The target is a transcriptional regulator from Enterococcaceae, or possibly one domain of it. The site is a patch of helix, strand and loop that mixes nonpolar and charged side chains. The binder is a nanobody, numbered sequentially rather than by an antibody scheme.

Target sequence: MLSPEVKKIFEKYNGTLPTKIAVQHGINRETLRKAALRNDIEKVGRGIYLLHDAIEDDLFSTQAIYSRGIYSHETALMLYNYGTFSPFKHHMTFPQGYNSKVFKESKIKPTFVSKKYYDLGVTQVDTWFGNPVNVYDRERTVLDMLVSPTALAFTLEEMWRDYLDDDEKDLDMLKKYARLLNREYALEGIDVIGIK

Starting nanobody: QVQLVESGGGLVQAGGSLRLSCAASGRTDIIRGMGWFRQAPGKEREFVAAITLAAGDTYYADSVKGRFTISRDNAKNTVYLQMNSLKPEDTAVYYCAAIRIVFDLSDPDEYDYWGQGTQVTVSS

Folding the sequences together gives this model.
């Protein structure tokens, strides 16, 4: 039987508990291992435990493992409910110098940026399951998508439609980010469409 | 619309330690980073350390690397500066600052909100 203290921590994270986070709450790694052996909880990946009957919060557990990754591009679009695309891999942005070998055969599509640009626009949003994840804000996401070599035209059209309809948008911040990232050129052709 | 209150300053002997705190209140949802600056008499305000509130990335001036550690609380509205191996040249008024747009955390002109400062004095 799962102790009340351990169960409370699982419930705090809506049923998905990475070992790294459990340790931060004072839970011994052996406690989780033994609980999984007793079938009080399920081990669903290296360092990831799940309450029975819970659905894994994959974005939350993935970022706990890849803690330097910021959700970006199509994955950020999904988190903001922009468009209809559901990416097969989690798009995450890392600082340059991060060991790229960790992504071989992973569910991560990595992008690497210089430290100068890495922190611009980082915020938190809740996953569908209610856990906070680090993601680029709406304006950084728009600019990242506009210069992405793999972004589909259809995805960009849906992104613009939904961004411009979003009451949380900040066009002045978009322009400032474009200047700071040296991406003002990416906005010129799109403003001509006259969605204003 | 953000207020910053520093605490933890004081007098300490060289080689000693102090821990500064900065509590943010008000519209804390709009700040994305917090930092510490210091100003000695007759000198310009200089960067000490900064932390991004969402990702927790830390930045340090070369003069304090390895001696000072910046951290944040779980609610991300209080930051701490642990100052170890203090030297007389660390004597200054230490200011907490908050930034809305994280681009150059070492530039004081990029910071939107400032605390009143707390005195740190390191005796030889």
């Amino acid at each position: 039987m799962l102790s009340p203290e351990v169960k409370k921590i699982f419930e705090k994270y809506n049923g998905t508990l990475p070992t790294k986070i459990a340790v931060q709450h004072g839970i011994n790694r052996e406690t989780l291992r033994k609980a999984a052996l007793r079938n009080d909880i399920e081990k669903v990946g290296r360092g990831i435990y799940l309450l029975h009957d819970a659905i894994e919060d994959d974005l939350f557990s993935t970022q706990a493992i890849y803690s330097r990754g910021i959700y970006s591009h199509e994955t950020a679009l999904m988190l903001y409910n922009y468009g209809t695309f559901s990416p097969f891999k989690h798009h995450m942005t890392f600082p340059q110098g991060y060991n790229s070998k960790v992504f071989k055969e992973s569910k991560i599509k990595p992008t690497f940026v210089s430290k100068k640009y890495y922190d611009l626009g980082v915020t938190q949003v809740d996953t569908w399951f209610g856990n906070p994840v680090n993601v680029y804000d709406r304006e950084r996401t728009v600019l990242d998508m506009l210069v992405s070599p793999t972004a589909l035209a259809f995805t960009l059209e849906e992104m613009w439609r939904d961004y411009l309809d979003d009451d949380e948008k900040d066009l002045d911040m978009l322009k400032k980010y474009a200047r700071l990232l040296n991406r003002e050129y990416a906005l010129e052709g799109i403003d001509v469409i006259g969605i204003k | 619309q953000v207020q910053l209150v520093e605490s933890g300053g004081g007098l300490v002997q060289a080689g000693g330690s102090l821990r500064l705190s900065c509590a943010a209140s008000g519209r804390t949802d709009i700040i994305r980073g917090m930092g510490w600056f210091r100003q000695a008499p007759g000198k310009e305000r200089e960067f000490v350390a900064a932390i991004t509130l969402a990702a927790g990335d830390t930045y340090y001036a070369d003069s304090v690397k390895g001696r000072f550690t910046i951290s944040r609380d779980n609610a991300k509205n209080t930051v701490y500066l642990q100052m170890n191996s203090l030297k007389p040249e660390d004597t200054a008024v230490y200011y907490c600052a908050a930034i809305r747009i994280v681009f150059d955390l070492s530039d004081p002109d990029e910071y939107d909100y400032w605390g009143q400062g707390t005195q740190v004095t390191v005796s030889s």

Every structure and binding effect described here is computed, not measured. Each variant is built on, and compared with, the best design so far, called the reference. Edits are always in the binder.

Q: The binder's R32, in CDR1, rests against target T123 and forms a salt bridge with target D137. Is the R32Q variant predicted to bind more tightly or more loosely than the reference?

A: Far more loosely, by prediction, so R32 stays. No reliable binding arrangement emerges. Glutamine is shorter and neutral, and the likely cost is the charge pairing with D137.

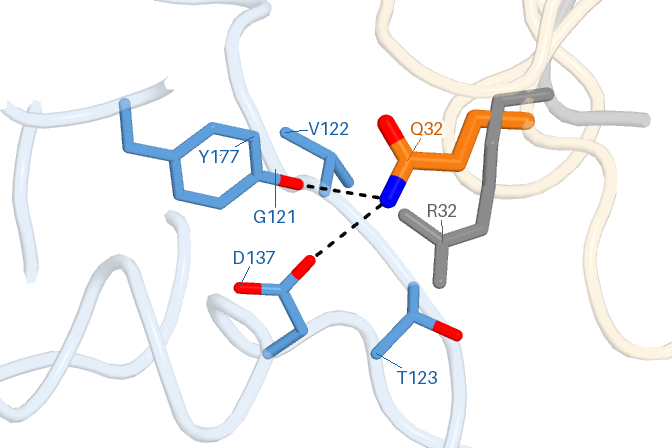
R32Q near target T123 and D137, with the old side chain gray, the new one orange and target residues blue. In every panel, a dashed line is a polar contact in that particular model; only those that persist from model to model count as bonds in the text.

Q: The binder's I101, in CDR3, lies against target K176 and Y177. In which direction does I101A shift predicted affinity?

A: Sharply upward, and this variant becomes the reference. Alanine keeps both contacts, while neighboring binder R100 gains a salt bridge with target D170 and packs against target M173. Binder T52 loosens from target D119, and binder D29 nears the like-charged target E168. The smaller side chain probably lets CDR3 settle better against the helix.

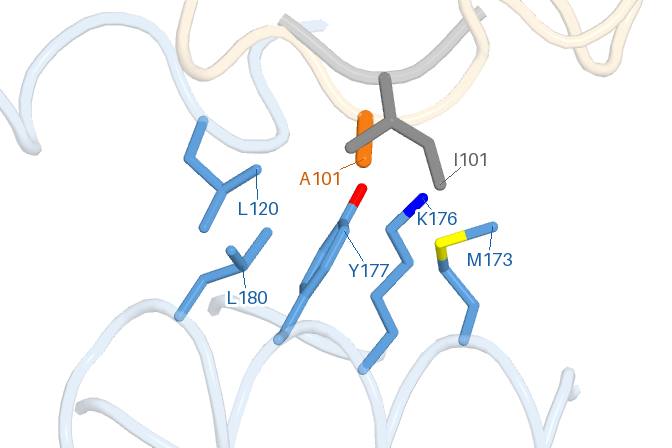
I101A beside target M173, K176 and Y177.

Q: The binder's D57, in CDR2, pairs with target R68 but sits near the negative target D119; its D109, in CDR3, has no lasting target contact. Do D57S and D109N together improve predicted binding?

A: Yes, predicted binding improves, and both edits carry forward. S57 gives up the salt bridge and only grazes D119, while N109 stays clear of the target. Relief of repulsion from D119 is plausible, but neither edit can be credited separately.

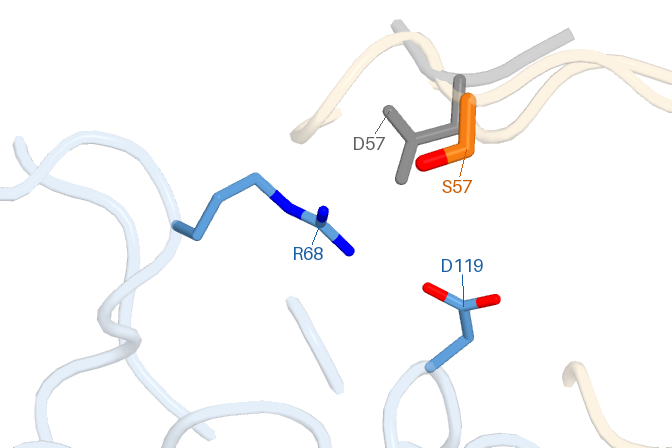
D57S beside target R68 and D119.

Q: The binder's T52, in CDR2, now just brushes target D119. Should T52K be considered a downgrade in predicted binding?

A: Yes, a large predicted downgrade, and T52 is kept. The complex cannot be modelled with confidence. Lysine might seem a natural partner for aspartate, but there may be no room for so long a side chain.

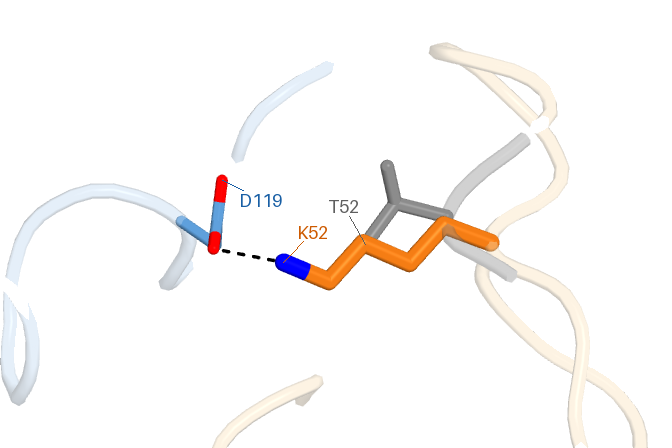
T52K near target D119.

Q: Binder R32 engages target T123 and D137, and binder F103, in CDR3, nestles against target K116, Y117 and L180. R32H with F103Y: good idea or bad idea?

A: Bad idea; predicted binding drops steeply, and neither edit is kept. H32 only skims target V122, T123 and D137. Y103 retains the ring's packing and adds a hydrogen bond to K116. The lost salt bridge is the likelier cause, given R32Q, though the paired edits cannot be separated.

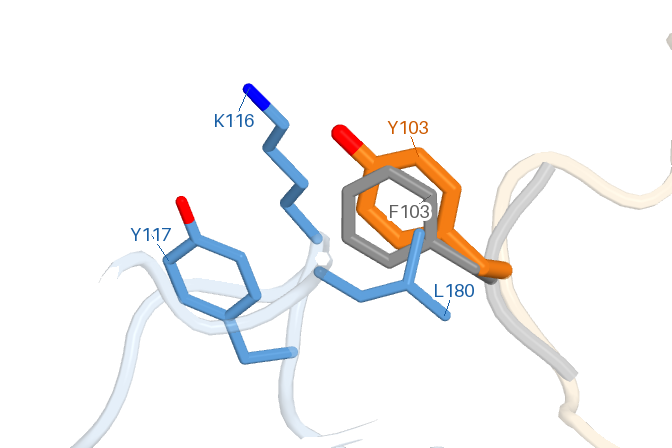
F103Y among target K116, Y117 and L180.

Q: The binder's V102, in CDR3, sits against target D119. Is V102W expected to make a weaker binder?

A: Yes, the prediction is much weaker, so valine remains. No trustworthy pose is found. Tryptophan's double ring probably overfills the space that a compact valine occupies.

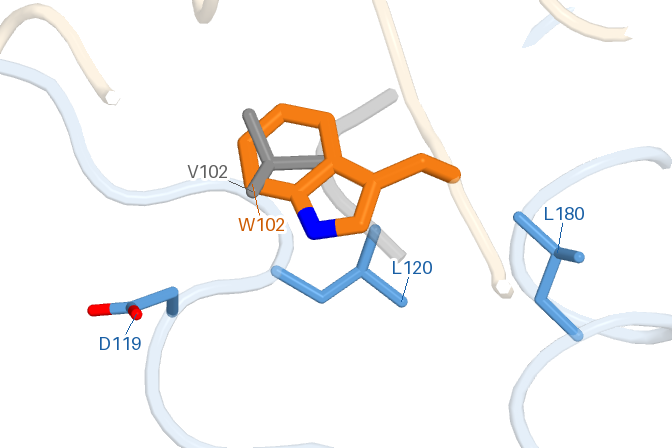
V102W near target D119, L120 and L180.

Q: Binder F103 lays its ring against target K116, Y117 and L180. Does the F103R variant bind more tightly or more loosely in the model?

A: Far more loosely in the model, and the reference stands. The binder has no dependable placement. Arginine presumably brings an unwelcome positive charge to a largely nonpolar spot bordered by lysine.

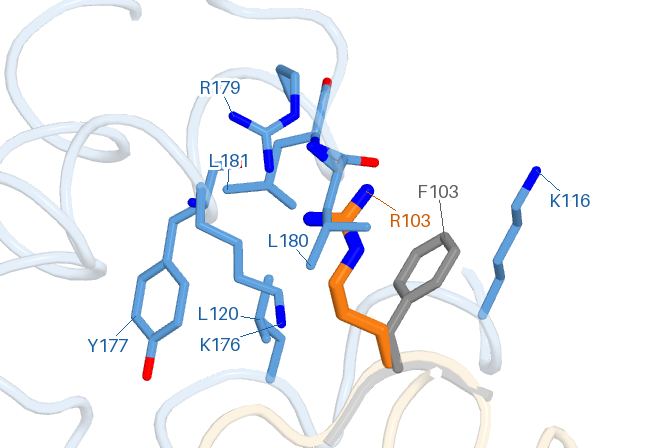
F103R, overlaid on the reference's pose, among target K116, Y117, R179 and L180.

Q: Binder R100, in CDR3, forms a salt bridge with target D170 and leans on target M173. Which way does R100S move affinity?

A: Downward; affinity is predicted to drop, so R100 stays. Serine makes only glancing contact with target M173 and Y177, although binder R32 gains packing against target D137. Arginine likely serves twice here, with a charged tip for D170 and a long stem for M173.

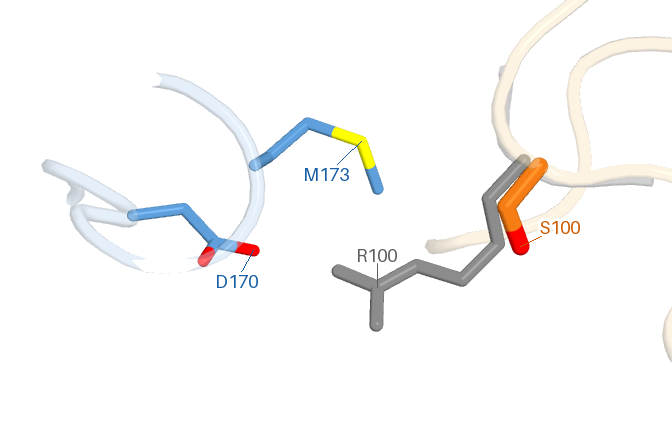
R100S beside target D170 and M173.

Q: Binder A101 touches target K176 and Y177. With D57S and D109N now in place, does restoring isoleucine through A101I improve predicted binding?

A: No, predicted binding declines, and alanine is retained. I101 adds contact with target M173, and binder S57 gains a hydrogen bond to target D119. However, binder R100 loses both D170 and M173, and binder R32 slips off target T123. Isoleucine seems to take up space that R100 uses to greater benefit.

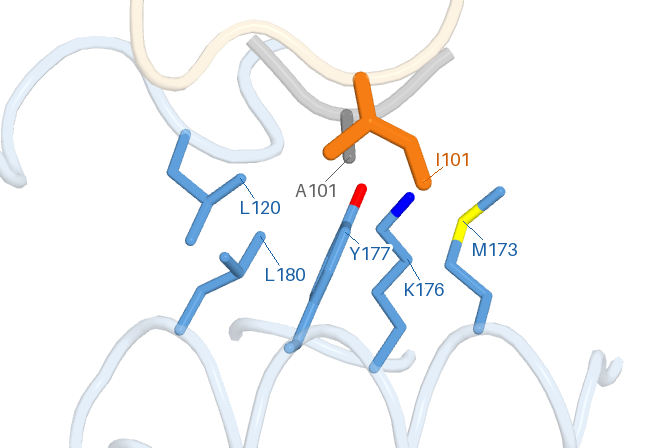
A101I beside target M173, K176 and Y177.

Q: Binder A54, in CDR2, packs against target V122 and T123, and binder F103 against target K116, Y117 and L180. Is A54S combined with F103V a predicted downgrade?

A: Yes, a large one by prediction, and both edits are dropped. S54 keeps its packing and hydrogen-bonds to the V122 backbone, while binder D112 gains a salt bridge with target K176. V103 touches target K116, L120 and L180 but leaves Y117. Losing the aromatic ring may matter, but either edit could contribute.

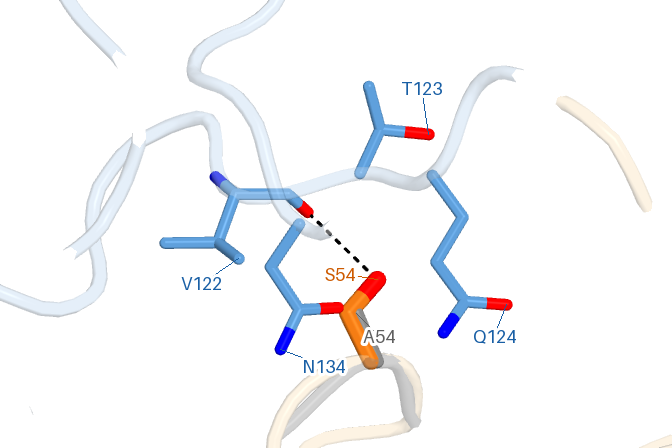
A54S beside target V122, T123 and N134.

Q: Binder T52 has only faint contact with target D119. T52Y: good idea or bad idea for binding?

A: Bad idea; computed binding falls sharply, and T52 stays. No convincing complex results. Since lysine and tyrosine differ in chemistry yet fare alike, size is the probable problem. Faint contact need not mean spare room.

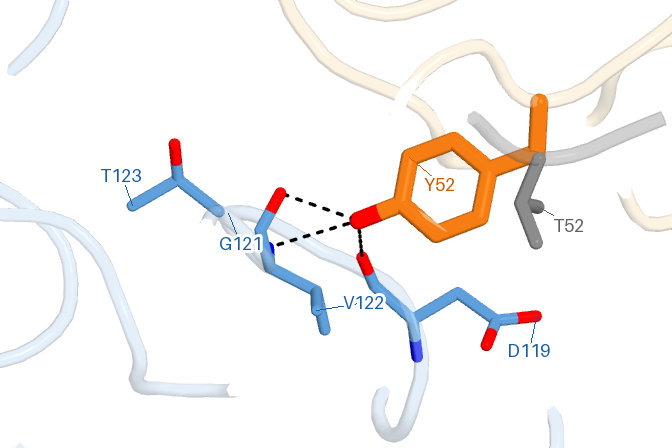
T52Y near target D119, V122 and T123.

Q: Binder R32 lies along target T123 and pairs with target D137. Does R32F make a weaker binder in the prediction?

A: Yes, a far weaker one is predicted, and arginine is kept. The binder's position becomes uncertain. Phenylalanine offers packing surface but no charge, which suggests, as the other substitutions here do, that the salt bridge is important.

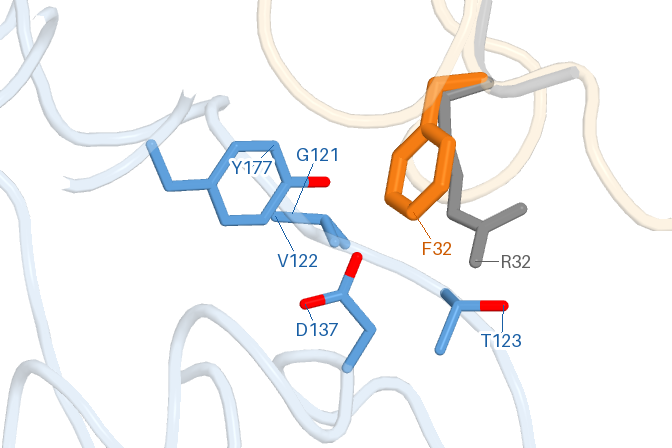
R32F, overlaid on the reference's pose, near target T123, D137 and Y177.

Q: Binder F103 covers target K116, Y117 and L180. Is the F103S variant expected to bind more tightly or more loosely?

A: It is expected to bind more loosely, so F103 remains. Serine keeps only the L180 contact, and the missing ring surface likely explains the loss. The setback is milder than with arginine, perhaps because serine leaves a gap without adding charge.

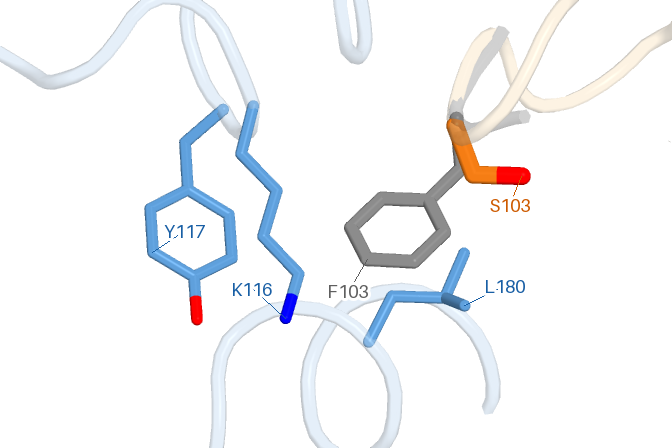
F103S among target K116, Y117 and L180.

Q: The binder's A55, in CDR2, makes marginal contact with target N134. In which direction does A55L shift affinity?

A: Upward; predicted affinity rises, and this variant becomes the reference. Leucine reaches target I70, Y118 and V122, probably filling a hydrophobic patch that alanine is too short to cover. Binder E110, in CDR3, also gains a salt bridge with target K176, which may contribute.

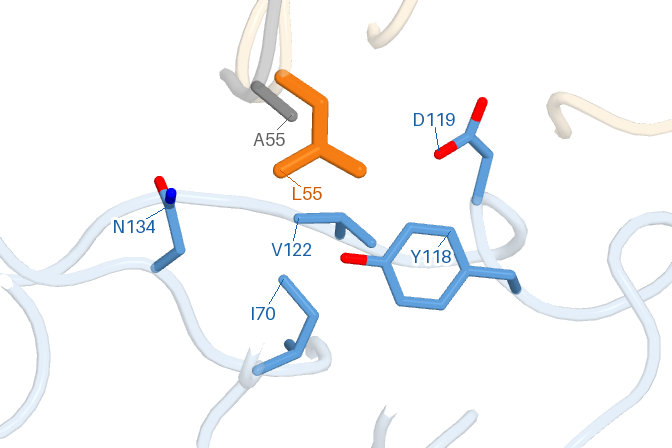
A55L among target I70, Y118, V122 and N134.

Q: Binder L55 fits against target I70, Y118 and V122. Does L55W improve predicted binding?

A: No, predicted binding declines steeply, and leucine stays. Tryptophan keeps those contacts, adds target N134 and hydrogen-bonds to target D119, but binder R32 and A54 both lose their packing on target T123. The bulky ring probably pushes the binder away from that strand, outweighing its extra contacts.

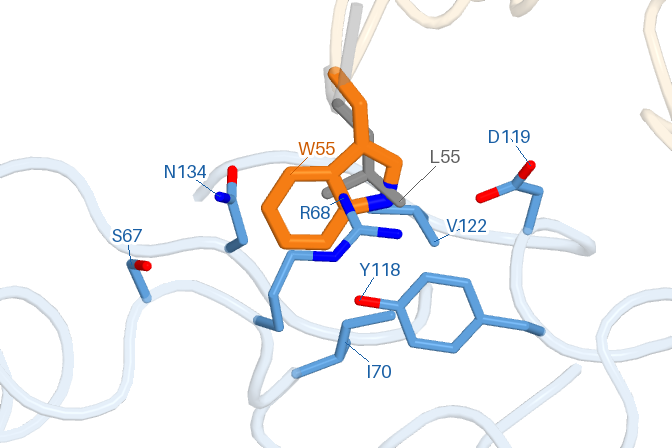
L55W among target I70, Y118, D119, V122 and N134.

The best design overall carries A55L, D57S, I101A and D109N. It is predicted to bind far better than the starting nanobody, with a confidently modelled interface.

Final sequence: QVQLVESGGGLVQAGGSLRLSCAASGRTDIIRGMGWFRQAPGKEREFVAAITLALGSTYYADSVKGRFTISRDNAKNTVYLQMNSLKPEDTAVYYCAAIRAVFDLSDPNEYDYWGQGTQVTVSS

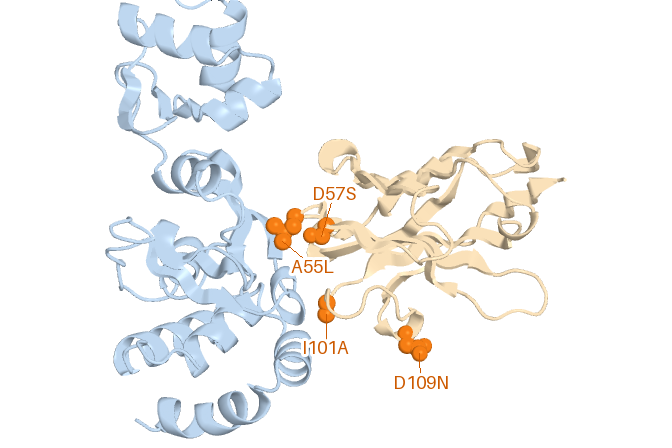
The whole final complex, with the target pale blue, the binder pale orange and side chains that differ from the start as orange spheres.

For this target, the predictions favor two binder arginines that reach acidic partners: R32 for target D137 and R100 for target D170. They also favor nonpolar side chains of the right size, with binder F103 against target K116, Y117 and L180, and binder L55 against target I70, Y118 and V122. The binder does best with compact residues nearby: alanine at 101, which appears to make way for R100, threonine at 52 and valine at 102.

Binder A54 on target V122 and T123, Y59 hydrogen-bonded to target D119, and E110 paired with target K176 complete the modelled interface, though their individual worth is untested. Neutral residues at binder positions 57 and 109 are favored as a pair.

The predictions argue against removing either arginine, putting serine or arginine at 103, restoring isoleucine at 101, or crowding positions 52, 55 and 102 with very large side chains. An added contact is a poor trade when it displaces those that already hold the binder in place.